User: I'm working with an antibody Fv, VH plus VL, against an oxidoreductase from Corynebacterium. Residues are numbered sequentially along each chain as shown.
Target: MREADLRYLQEWVSTHAVVEAFVEPETIVNEMSVVLVDITGEFTRRRIGGPKGIDVISSTLGVPVYDVEETGYPQRMREKIERDRILRKREEQRERREKLQRERGESQ
Starting design: VH: EVQLQQSGAELVRPGASVKLSCTASGFTITDYYMHWVKQRPEQGLEWIGRIYLAKGDTRYAPKFQDKATITADTSSNTAYLQLSSLTSEDTAVYYCTRLDLDEEDVSDYWGQGTTLTVSS VL: DIQMTQTTSSLSASLGDRVTISCRASQDVRLFLNWYQQKPDGTVKLLIYYATTLLSGVPSRFSGSGSGTDYSLTISNLEQEDIATYFCQQVKGDTATFGGGTKVEIK

A model of the two together, with the target as the first chain:
Amino acid sequence: MREADLRYLQEWVSTHAVVEAFVEPETIVNEMSVVLVDITGEFTRRRIGGPKGIDVISSTLGVPVYDVEETGYPQRMREKIERDRILRKREEQRERREKLQRERGESQ
Amino acid sequence: EVQLQQSGAELVRPGASVKLSCTASGFTITDYYMHWVKQRPEQGLEWIGRIYLAKGDTRYAPKFQDKATITADTSSNTAYLQLSSLTSEDTAVYYCTRLDLDEEDVSDYWGQGTTLTVSS
Amino acid sequence: DIQMTQTTSSLSASLGDRVTISCRASQDVRLFLNWYQQKPDGTVKLLIYYATTLLSGVPSRFSGSGSGTDYSLTISNLEQEDIATYFCQQVKGDTATFGGGTKVEIK
Repeated sequence: MREADLRYLQEWVSTHAVVEAFVEPETIVNEMSVVLVDITGEFTRRRIGGPKGIDVISSTLGVPVYDVEETGYPQRMREKIERDRILRKREEQRERREKLQRERGESQ
Repeated sequence: EVQLQQSGAELVRPGASVKLSCTASGFTITDYYMHWVKQRPEQGLEWIGRIYLAKGDTRYAPKFQDKATITADTSSNTAYLQLSSLTSEDTAVYYCTRLDLDEEDVSDYWGQGTTLTVSS
Repeated sequence: DIQMTQTTSSLSASLGDRVTISCRASQDVRLFLNWYQQKPDGTVKLLIYYATTLLSGVPSRFSGSGSGTDYSLTISNLEQEDIATYFCQQVKGDTATFGGGTKVEIK
């Protein structure tokens, strides 16, 4: 596990409320990783290298640690992702309206 | 800025071998999974395999196990794809890519592709 | 090895249409599924990872859904720049298998 990633995760825990950790398995495309999720569903992800990284985060972060293959991700994370998608959609709709207004104004 | 610059087009005879290169800038290839992808004319993407130098781990799709050899050189920050015993089936565009799903800002980077033509 | 099937190889739709592209896995991939866009010039980019999560900078008209073996990519309001071929990819197994692709064209 990289020292910079551990420091980042420790800082993230110290600046967010009610943090839980979810260990993701190694896949063909990435190392074993951990997702930290706070009370609002905001999350962050960092690599942990392998099973030894689980021991490091369990002993150093002071938060509950789960296996994502056993528990899944928390509902608050899914809700946060959906809220962010909705906000992005509203912004895109606003940008389209402003583009159309500029095009009509320039035609005049 | 992250970039993957691939070597130029190759025209080779059947039965030969070829070694394609992919040079990274803006990051160190040892820290990431580097993948190779094949695309035959007007066909889909095929995953060839990937290398992860930090663990000395190289994996291949079964179809490419005896066709492809993926290597890398940390001093030049370059990944390589070697293809052996070339046939017309190897005529394709070959991409190198960095796919990173294990950081806060998930990202992918693709080389521009290298066209390989195998012709008598 | 996990096989990925996109049964629709091409489709035509009008600007503003809702377009849904399907992808089926030969076994459960447990949301370890990505969606990619390849533009006509050959440029490839990731749109969605973990089946439903949009990459930063990807327009919100794109969405992913599904679970188990059945997954879909939806474009809620088709735009000219969405003319491309779309590929799913499983990343759960020992390989990173792509689907055959679905080409989207404007009528």
How does it sit, and how far can I trust the answers?

Advisor: Everything here, structures and outcomes alike, is computed by a model; none of it is measured at the bench. In the modelled pose, the heavy chain covers target Ile28 to Glu31. H:Tyr33 packs along that stretch, H:Arg50 hydrogen-bonds to the backbone of Ile28, and H:Tyr52 hydrogen-bonds to Glu31 and Arg47. The third heavy loop is acidic and faces target arginines: H:Asp102 and H:Glu103 form salt bridges with Arg47, H:Glu104 with Arg46. On the light chain, L:Arg30 pairs with target Glu69, L:Phe32 packs on Pro25 and Thr27, L:Tyr50 on Arg45, and L:Val91 on Ile28 and Val29. This design is the first reference.

User: Trial 1 combines H:Y33W in the first heavy CDR, H:Y52F in the second and L:T95N in the third light CDR. Is it a worse binder than the reference?

Advisor: Yes, it is predicted to bind worse, so the reference stays. H:Tyr33 packs on target Ile28 through Glu31, H:Tyr52 bonds to Glu31 and Arg47, and L:Thr95 only grazes Ile28. The model finds no reliable placement for the variant, so its new contacts are unknown. One possible reason is that Phe52 lacks the hydroxyl Tyr uses for hydrogen bonding, but the three changes can't be separated.

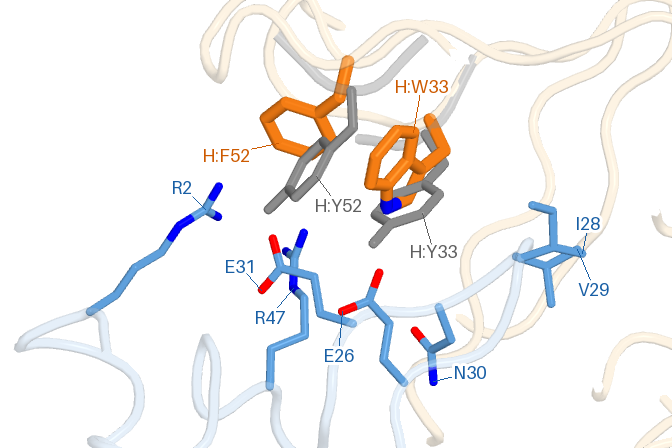
H:Y33W and H:Y52F, old side chains gray and new ones orange, near target residues including Ile28, Glu31 and Arg47 in blue. Dashes in these pictures mark polar contacts in a single prediction; a bond that most other predictions lack is treated as absent in the text.

User: Trial 2 takes the reference and applies H:Y33E, H:R50H and, in the second light CDR, L:L54N. What outcome for binding would you anticipate?

Advisor: A large decline, by the prediction; the reference is unchanged. H:Tyr33 loses its ring and H:Arg50 is the residue that holds the backbone of target Ile28, while L:Leu54 has only a marginal contact with Arg88. The variant's pose is uncertain. Plausibly, Glu33 suffers from placing a negative charge near target Glu31.

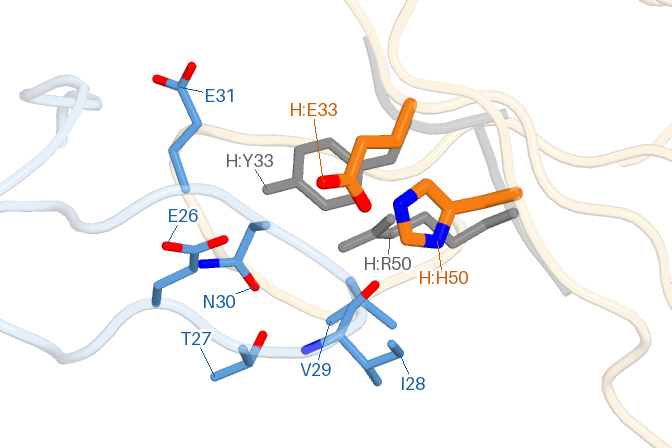
H:Y33E and H:R50H, laid onto the earlier design's pose, near target Ile28, Val29 and Glu31.

User: Trial 3 is all light chain: L:Y49F in the framework, L:Y50V in the second CDR and L:D94Y in the third. Does it make the association less stable?

Advisor: Yes, much less stable in the model's ranking, and the reference stands. L:Tyr50 packs on target Arg45, L:Tyr49 lightly touches the same residue, and L:Asp94 sits at the edge of Ile28. No trustworthy pose shows what replaces those contacts. Val50 gives up both the ring and the hydroxyl of Tyr, which may contribute, though the trial can't single it out.

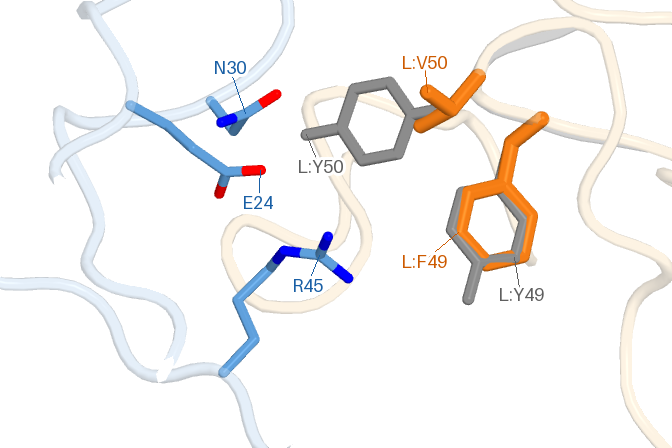
L:Y50V and L:Y49F, laid onto the earlier design's pose, near target Glu24, Asn30 and Arg45.

User: Trial 4 pairs H:R50K with L:Y50F. Say whether that raises binding.

Advisor: It doesn't; predicted binding falls a long way, and neither change is kept. Both look conservative: Lys keeps the positive charge of H:Arg50, which bonds to the backbone of target Ile28, and Phe keeps the ring of L:Tyr50, which packs on Arg45. The variant isn't placed with confidence. Perhaps charge alone doesn't replace Arg's larger hydrogen-bonding group, but the partner change clouds that.

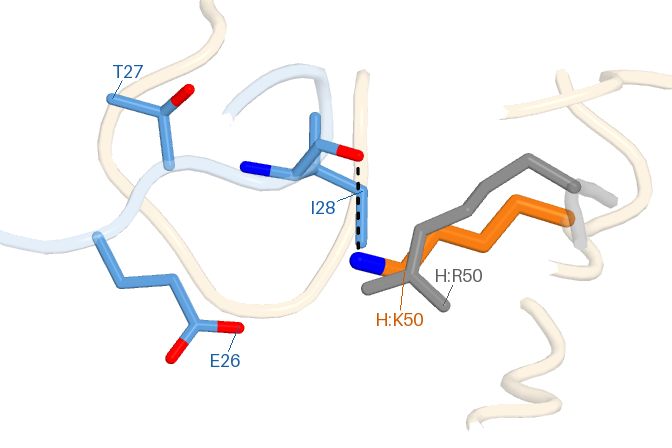
H:R50K near target Glu26, Thr27 and Ile28.

User: Trial 5 joins H:R50T to H:D102E in the third heavy CDR. Is the result a worse binder than the reference?

Advisor: Yes, it is expected to bind worse, and the reference holds. H:Arg50 bonds to the backbone of target Ile28; H:Asp102 makes a salt bridge with Arg47 while lying close to the like-charged Glu31. The variant's own contacts can't be read reliably. Thr is short and uncharged, so it may not recover Arg's bond; Glu102 keeps the charge on a longer side chain, and its share is unclear.

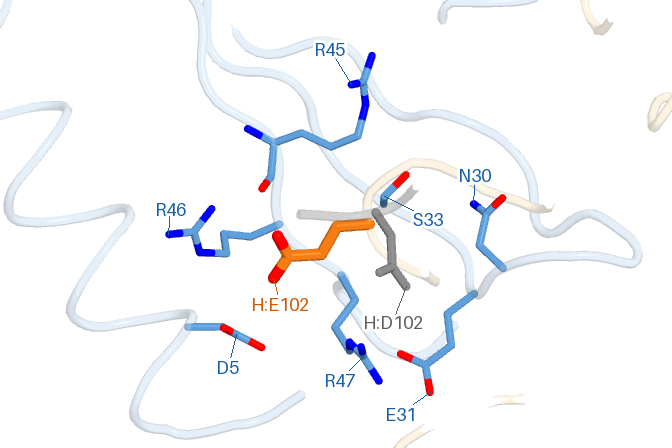
H:D102E, laid onto the earlier design's pose, near target Asn30, Glu31 and Arg47.

User: Trial 6 is a single change, L:D94N, in the third light CDR. If you tried it, what would you anticipate?

Advisor: A large decline, again as a prediction, so L:Asp94 stays in the reference. Because the change is alone, the effect belongs to it. The contacts don't explain its size: L:Asp94 only skims target Ile28, and the variant has no dependable pose. Asn is nearly the same size but uncharged, so the lost negative charge may matter in a way the contacts don't show.

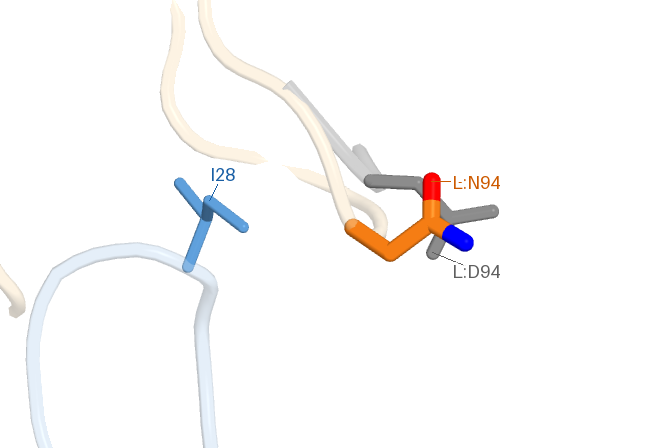
L:D94N, laid onto the earlier design's pose, near target Ile28.

User: Trial 7 changes neighbors in that loop, L:G93A and L:D94W. Does this make the association less stable?

Advisor: Yes, far less stable by the computed ranking; the reference remains. Both original residues have only slight contact with target Ile28, and the variant's placement is unsettled. Trp removes the negative charge and adds a great deal of bulk, so either could be at fault, and Ala93 might add to the problem.

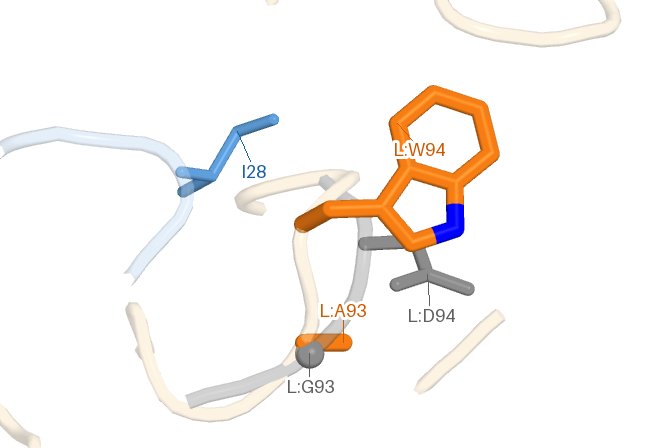
L:D94W and L:G93A, laid onto the earlier design's pose, near target Ile28.

User: Trial 8 tests L:Y49P in the framework with L:A96I in the third light CDR. Say whether it raises binding.

Advisor: It doesn't; the model predicts weaker binding, and the reference is kept. L:Tyr49 makes a light contact with target Arg45, and L:Ala96 makes similar ones with Ile28 and Val29. The new pose is not confident. Ile is much bulkier than Ala and may crowd the loop, while Pro is rigid; the trial doesn't separate them.

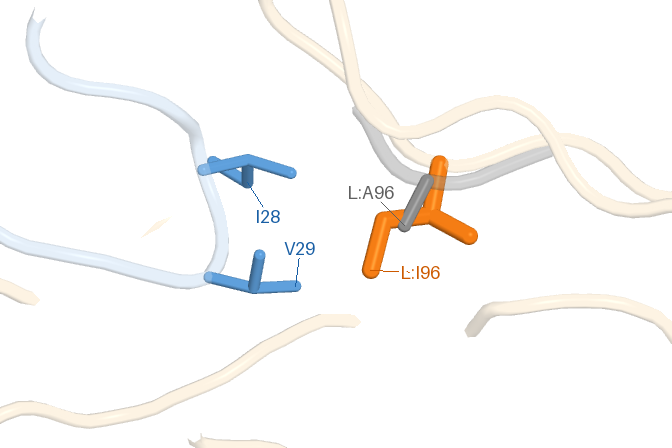
L:A96I near target Ile28 and Val29.

User: Trial 9 is L:V91S alone, in the third light CDR. Is it a worse binder than the reference?

Advisor: No, it is predicted to bind about the same, so the reference doesn't change. L:Val91 packs on target Ile28 and Val29; Ser91 keeps only Val29. Elsewhere, H:Glu104 loses hydrogen bonds to Tyr8 and Thr44, while L:Arg30 gains one to the backbone of Val68. Ser is smaller and more polar, which fits the reduced packing, and the other shifts may offset it.

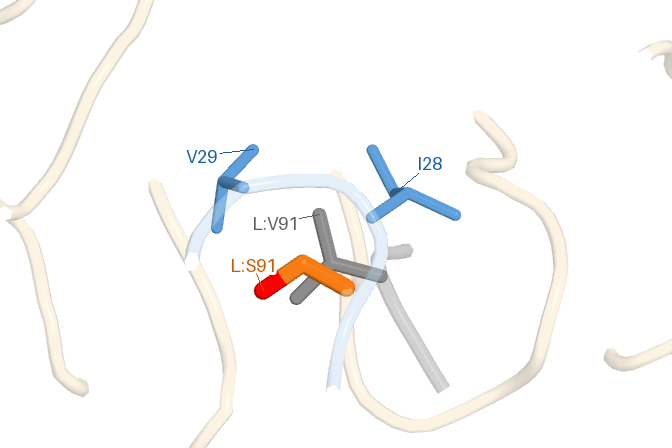
L:V91S near target Ile28 and Val29.

User: Trial 10 makes H:K55I and H:D57N in the second heavy CDR, plus L:Y50W. What outcome would you anticipate?

Advisor: A decline in predicted binding; the reference stays put. H:Lys55 hydrogen-bonds to the backbone of target Gly49, H:Asp57 lies near the like-charged Glu26, and L:Tyr50 packs on Arg45. The variant isn't confidently placed. Ile cannot make the side-chain hydrogen bond that Lys does, a likely cost. Asn57 should ease a repulsion, yet the set as a whole still loses.

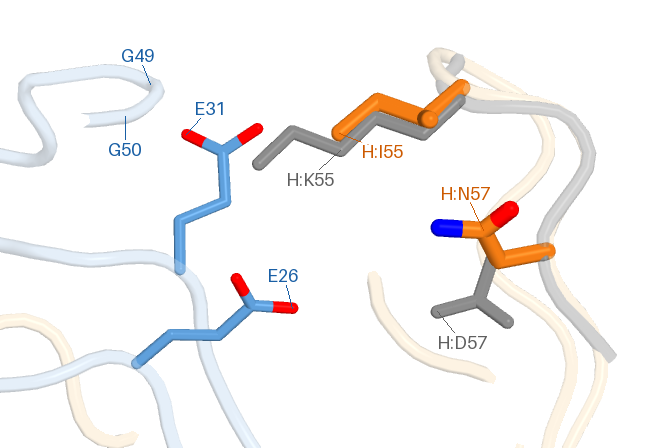
H:K55I and H:D57N, laid onto the earlier design's pose, near target Glu26, Glu31 and Gly49.

User: Trial 11 combines H:Y33M with H:E103V in the third heavy CDR. Does it make the association less stable?

Advisor: No, predicted stability is about the same, and the reference is retained. Met33 still packs on target Val29, Asn30 and Glu31, losing only Ile28. Val103 gives up the salt bridge with Arg47 and keeps faint contact with Arg45 and Arg47. Meanwhile H:Arg50 now packs on Ile28, and H:Arg59 gains a salt bridge with Glu26. Met is also large and nonpolar, which probably helps it stand in for Tyr.

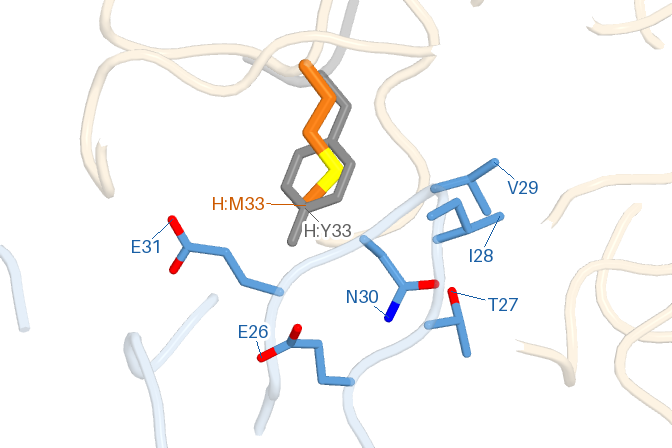
H:Y33M near target Ile28, Val29, Asn30 and Glu31.

User: Trial 12 applies H:A54G in the second heavy CDR, H:E103P in the third and L:R30L in the first light CDR. Say whether it raises binding.

Advisor: It does, by a large predicted margin, and all three changes carry forward in a new reference. Pro103 trades the salt bridge with target Arg47 for packing on Arg45 and Arg46. Leu30 gives up its charged pairing with Glu69 and packs on Val68 and Glu69. Position 54 has no steady contact before or after. H:Leu101 also gains backbone pairing with Val29, though H:Tyr33 no longer packs on Glu31. Nonpolar packing may be making up for the lost charge pairs, but no single change can take the credit.

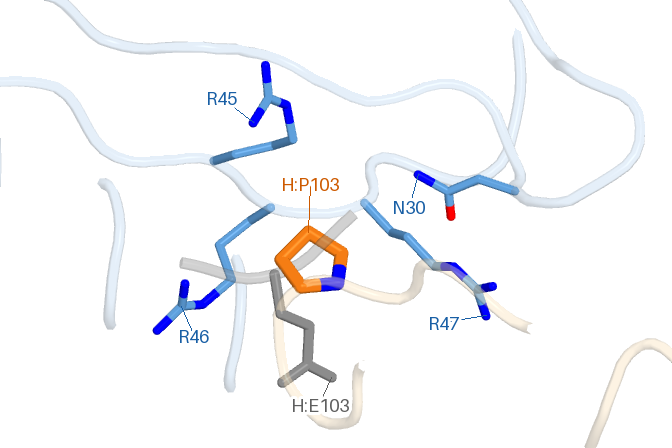
H:E103P near target Asn30, Arg45, Arg46 and Arg47.

User: Starting from that new reference, trial 13 makes one change, L:L31Y, in the first light CDR. Is it a worse binder?

Advisor: No, it is predicted to bind better, and L:Tyr31 joins the reference. L:Leu31 packs on target Tyr73; Tyr31 keeps that contact and adds Arg78. H:Tyr52 also regains packing on Glu31, while L:Leu30 lets go of Val68. The larger aromatic side chain probably covers more of this helical patch, and here the gain does belong to the one change.

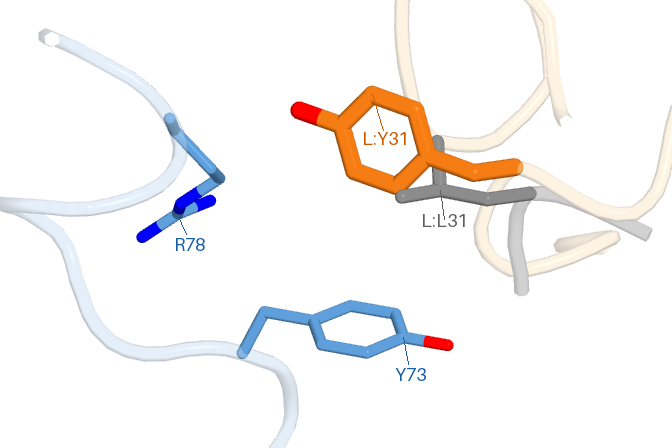
L:L31Y near target Tyr73 and Arg78.

User: Trial 14 puts H:H35L, H:P103D and L:F32G into the reference. What would you anticipate?

Advisor: A large decline, as predicted, and none of the three is adopted. H:His35 only brushes target Ile28 and Val29, H:Pro103 packs on Arg45 and Arg46, and L:Phe32 packs on Glu24 and Pro25. The variant has no reliable pose. Gly32 has no side chain to pack with, a probable loss. Asp103 brings a negative charge near arginines, yet that doesn't rescue the combination.

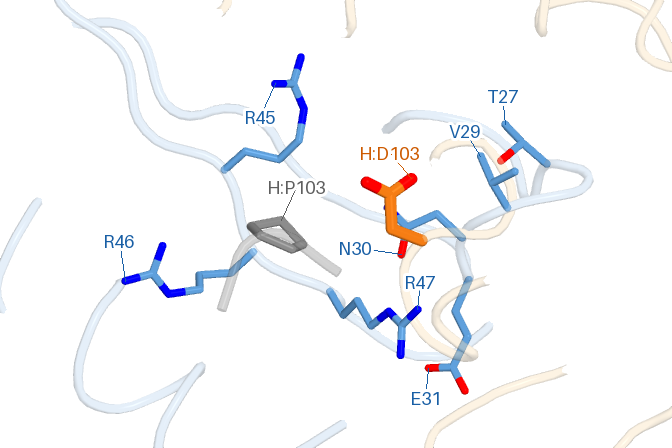
H:P103D, laid onto the earlier design's pose, near target Arg45, Arg46 and Arg47.

User: Trial 15 tries H:Y52H with L:Y31E. Does that make the association less stable?

Advisor: Yes, far less stable in the prediction, so both Tyr residues stay. H:Tyr52 bonds to and packs on target Glu31, whereas His52 has no steady contact. Glu31 on the light chain gains a salt bridge with target Arg78 but drops the packing on Tyr73. H:Tyr33 also loses its contact with Ile28 and its bond to the Glu31 backbone. The likely lesson is that one new charge pair doesn't repay that much lost contact.

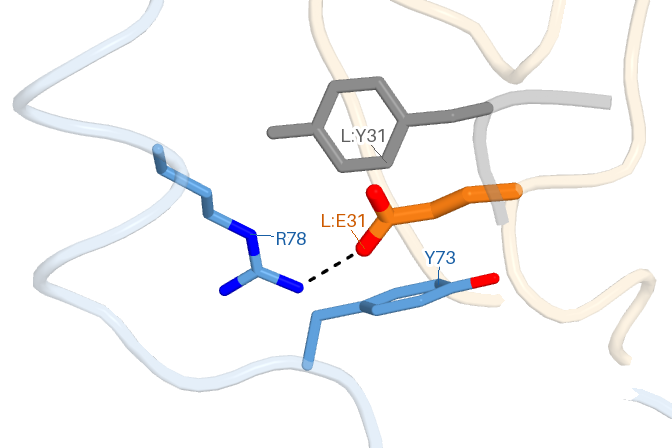
L:Y31E near target Tyr73 and Arg78.

User: Trial 16 makes H:L101E and H:E104A, both in the third heavy CDR. Say whether it raises binding.

Advisor: It does; predicted binding improves, and both changes enter the reference. Glu101 keeps the backbone pairing and packing with target Val29 and adds a backbone hydrogen bond to Asn30. Ala104 loses the salt bridge with Arg46 but still packs on it, and no longer puts a negative charge near Asp5. Easing that repulsion may help offset the lost bridge. On the light chain, Tyr31 reaches Ile81 and Phe32 reaches Thr27, while L:Tyr50 loses a bond to Asn30. The two changes can't be credited separately.

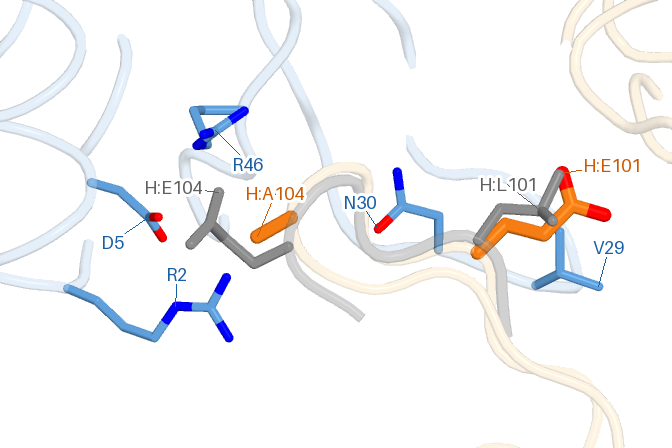
H:L101E and H:E104A near target Asp5, Val29, Asn30 and Arg46.

User: Which design comes out best?

Advisor: The reference after trial 16 does, and it is predicted to be far better than the starting design. It carries H:A54G, H:L101E, H:E103P, H:E104A, L:R30L and L:L31Y.
Best design: VH: EVQLQQSGAELVRPGASVKLSCTASGFTITDYYMHWVKQRPEQGLEWIGRIYLGKGDTRYAPKFQDKATITADTSSNTAYLQLSSLTSEDTAVYYCTRLDEDPADVSDYWGQGTTLTVSS VL: DIQMTQTTSSLSASLGDRVTISCRASQDVLYFLNWYQQKPDGTVKLLIYYATTLLSGVPSRFSGSGSGTDYSLTISNLEQEDIATYFCQQVKGDTATFGGGTKVEIK

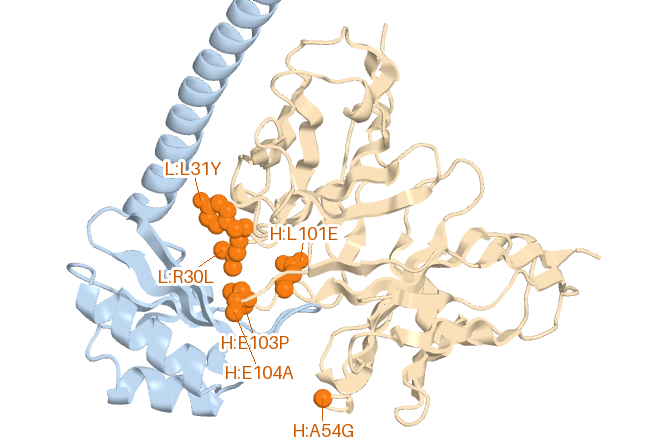
The whole final complex, target pale blue and binder pale orange, with side chains that differ from the start as orange spheres.

User: So what does this target want from a binder?

Advisor: The predictions favor a heavy chain that grips target Ile28 to Glu31. Position H:33 wants a large, uncharged side chain: Tyr serves, Met holds level in its pair, and Glu appears in a steep loss. Keep Arg at H:50, since His, Lys and Thr all sit in losing sets, though never alone. Keep Tyr at H:52, where Phe and His also appear only in losing sets.

Around target Arg45 to Arg47, acid is useful but more is not always better. H:Asp102 keeps its salt bridges with Arg2 and Arg47 in the final model, while Pro103 and Ala104 simply pack. Asp at 103 falls in a losing set.

On the light chain, the clearest lessons come from single changes: Tyr at L:31 helps by packing on the helical patch around Tyr73 and Arg78, and Asp at L:94 should stay, for reasons the contacts don't reveal. L:91 is forgiving, as Ser does about as well as Val. Leu at L:30 belongs to a winning set. Tyr at L:50 looks worth keeping, because Val, Phe and Trp all come in losing combinations, and so does an aromatic at L:32, where Gly does too.

What to avoid, then, is a negative charge at H:33, swapping out H:Arg50, and giving up broad packing for a lone salt bridge. Where changes were made together, treat the advice as a lead to test one residue at a time.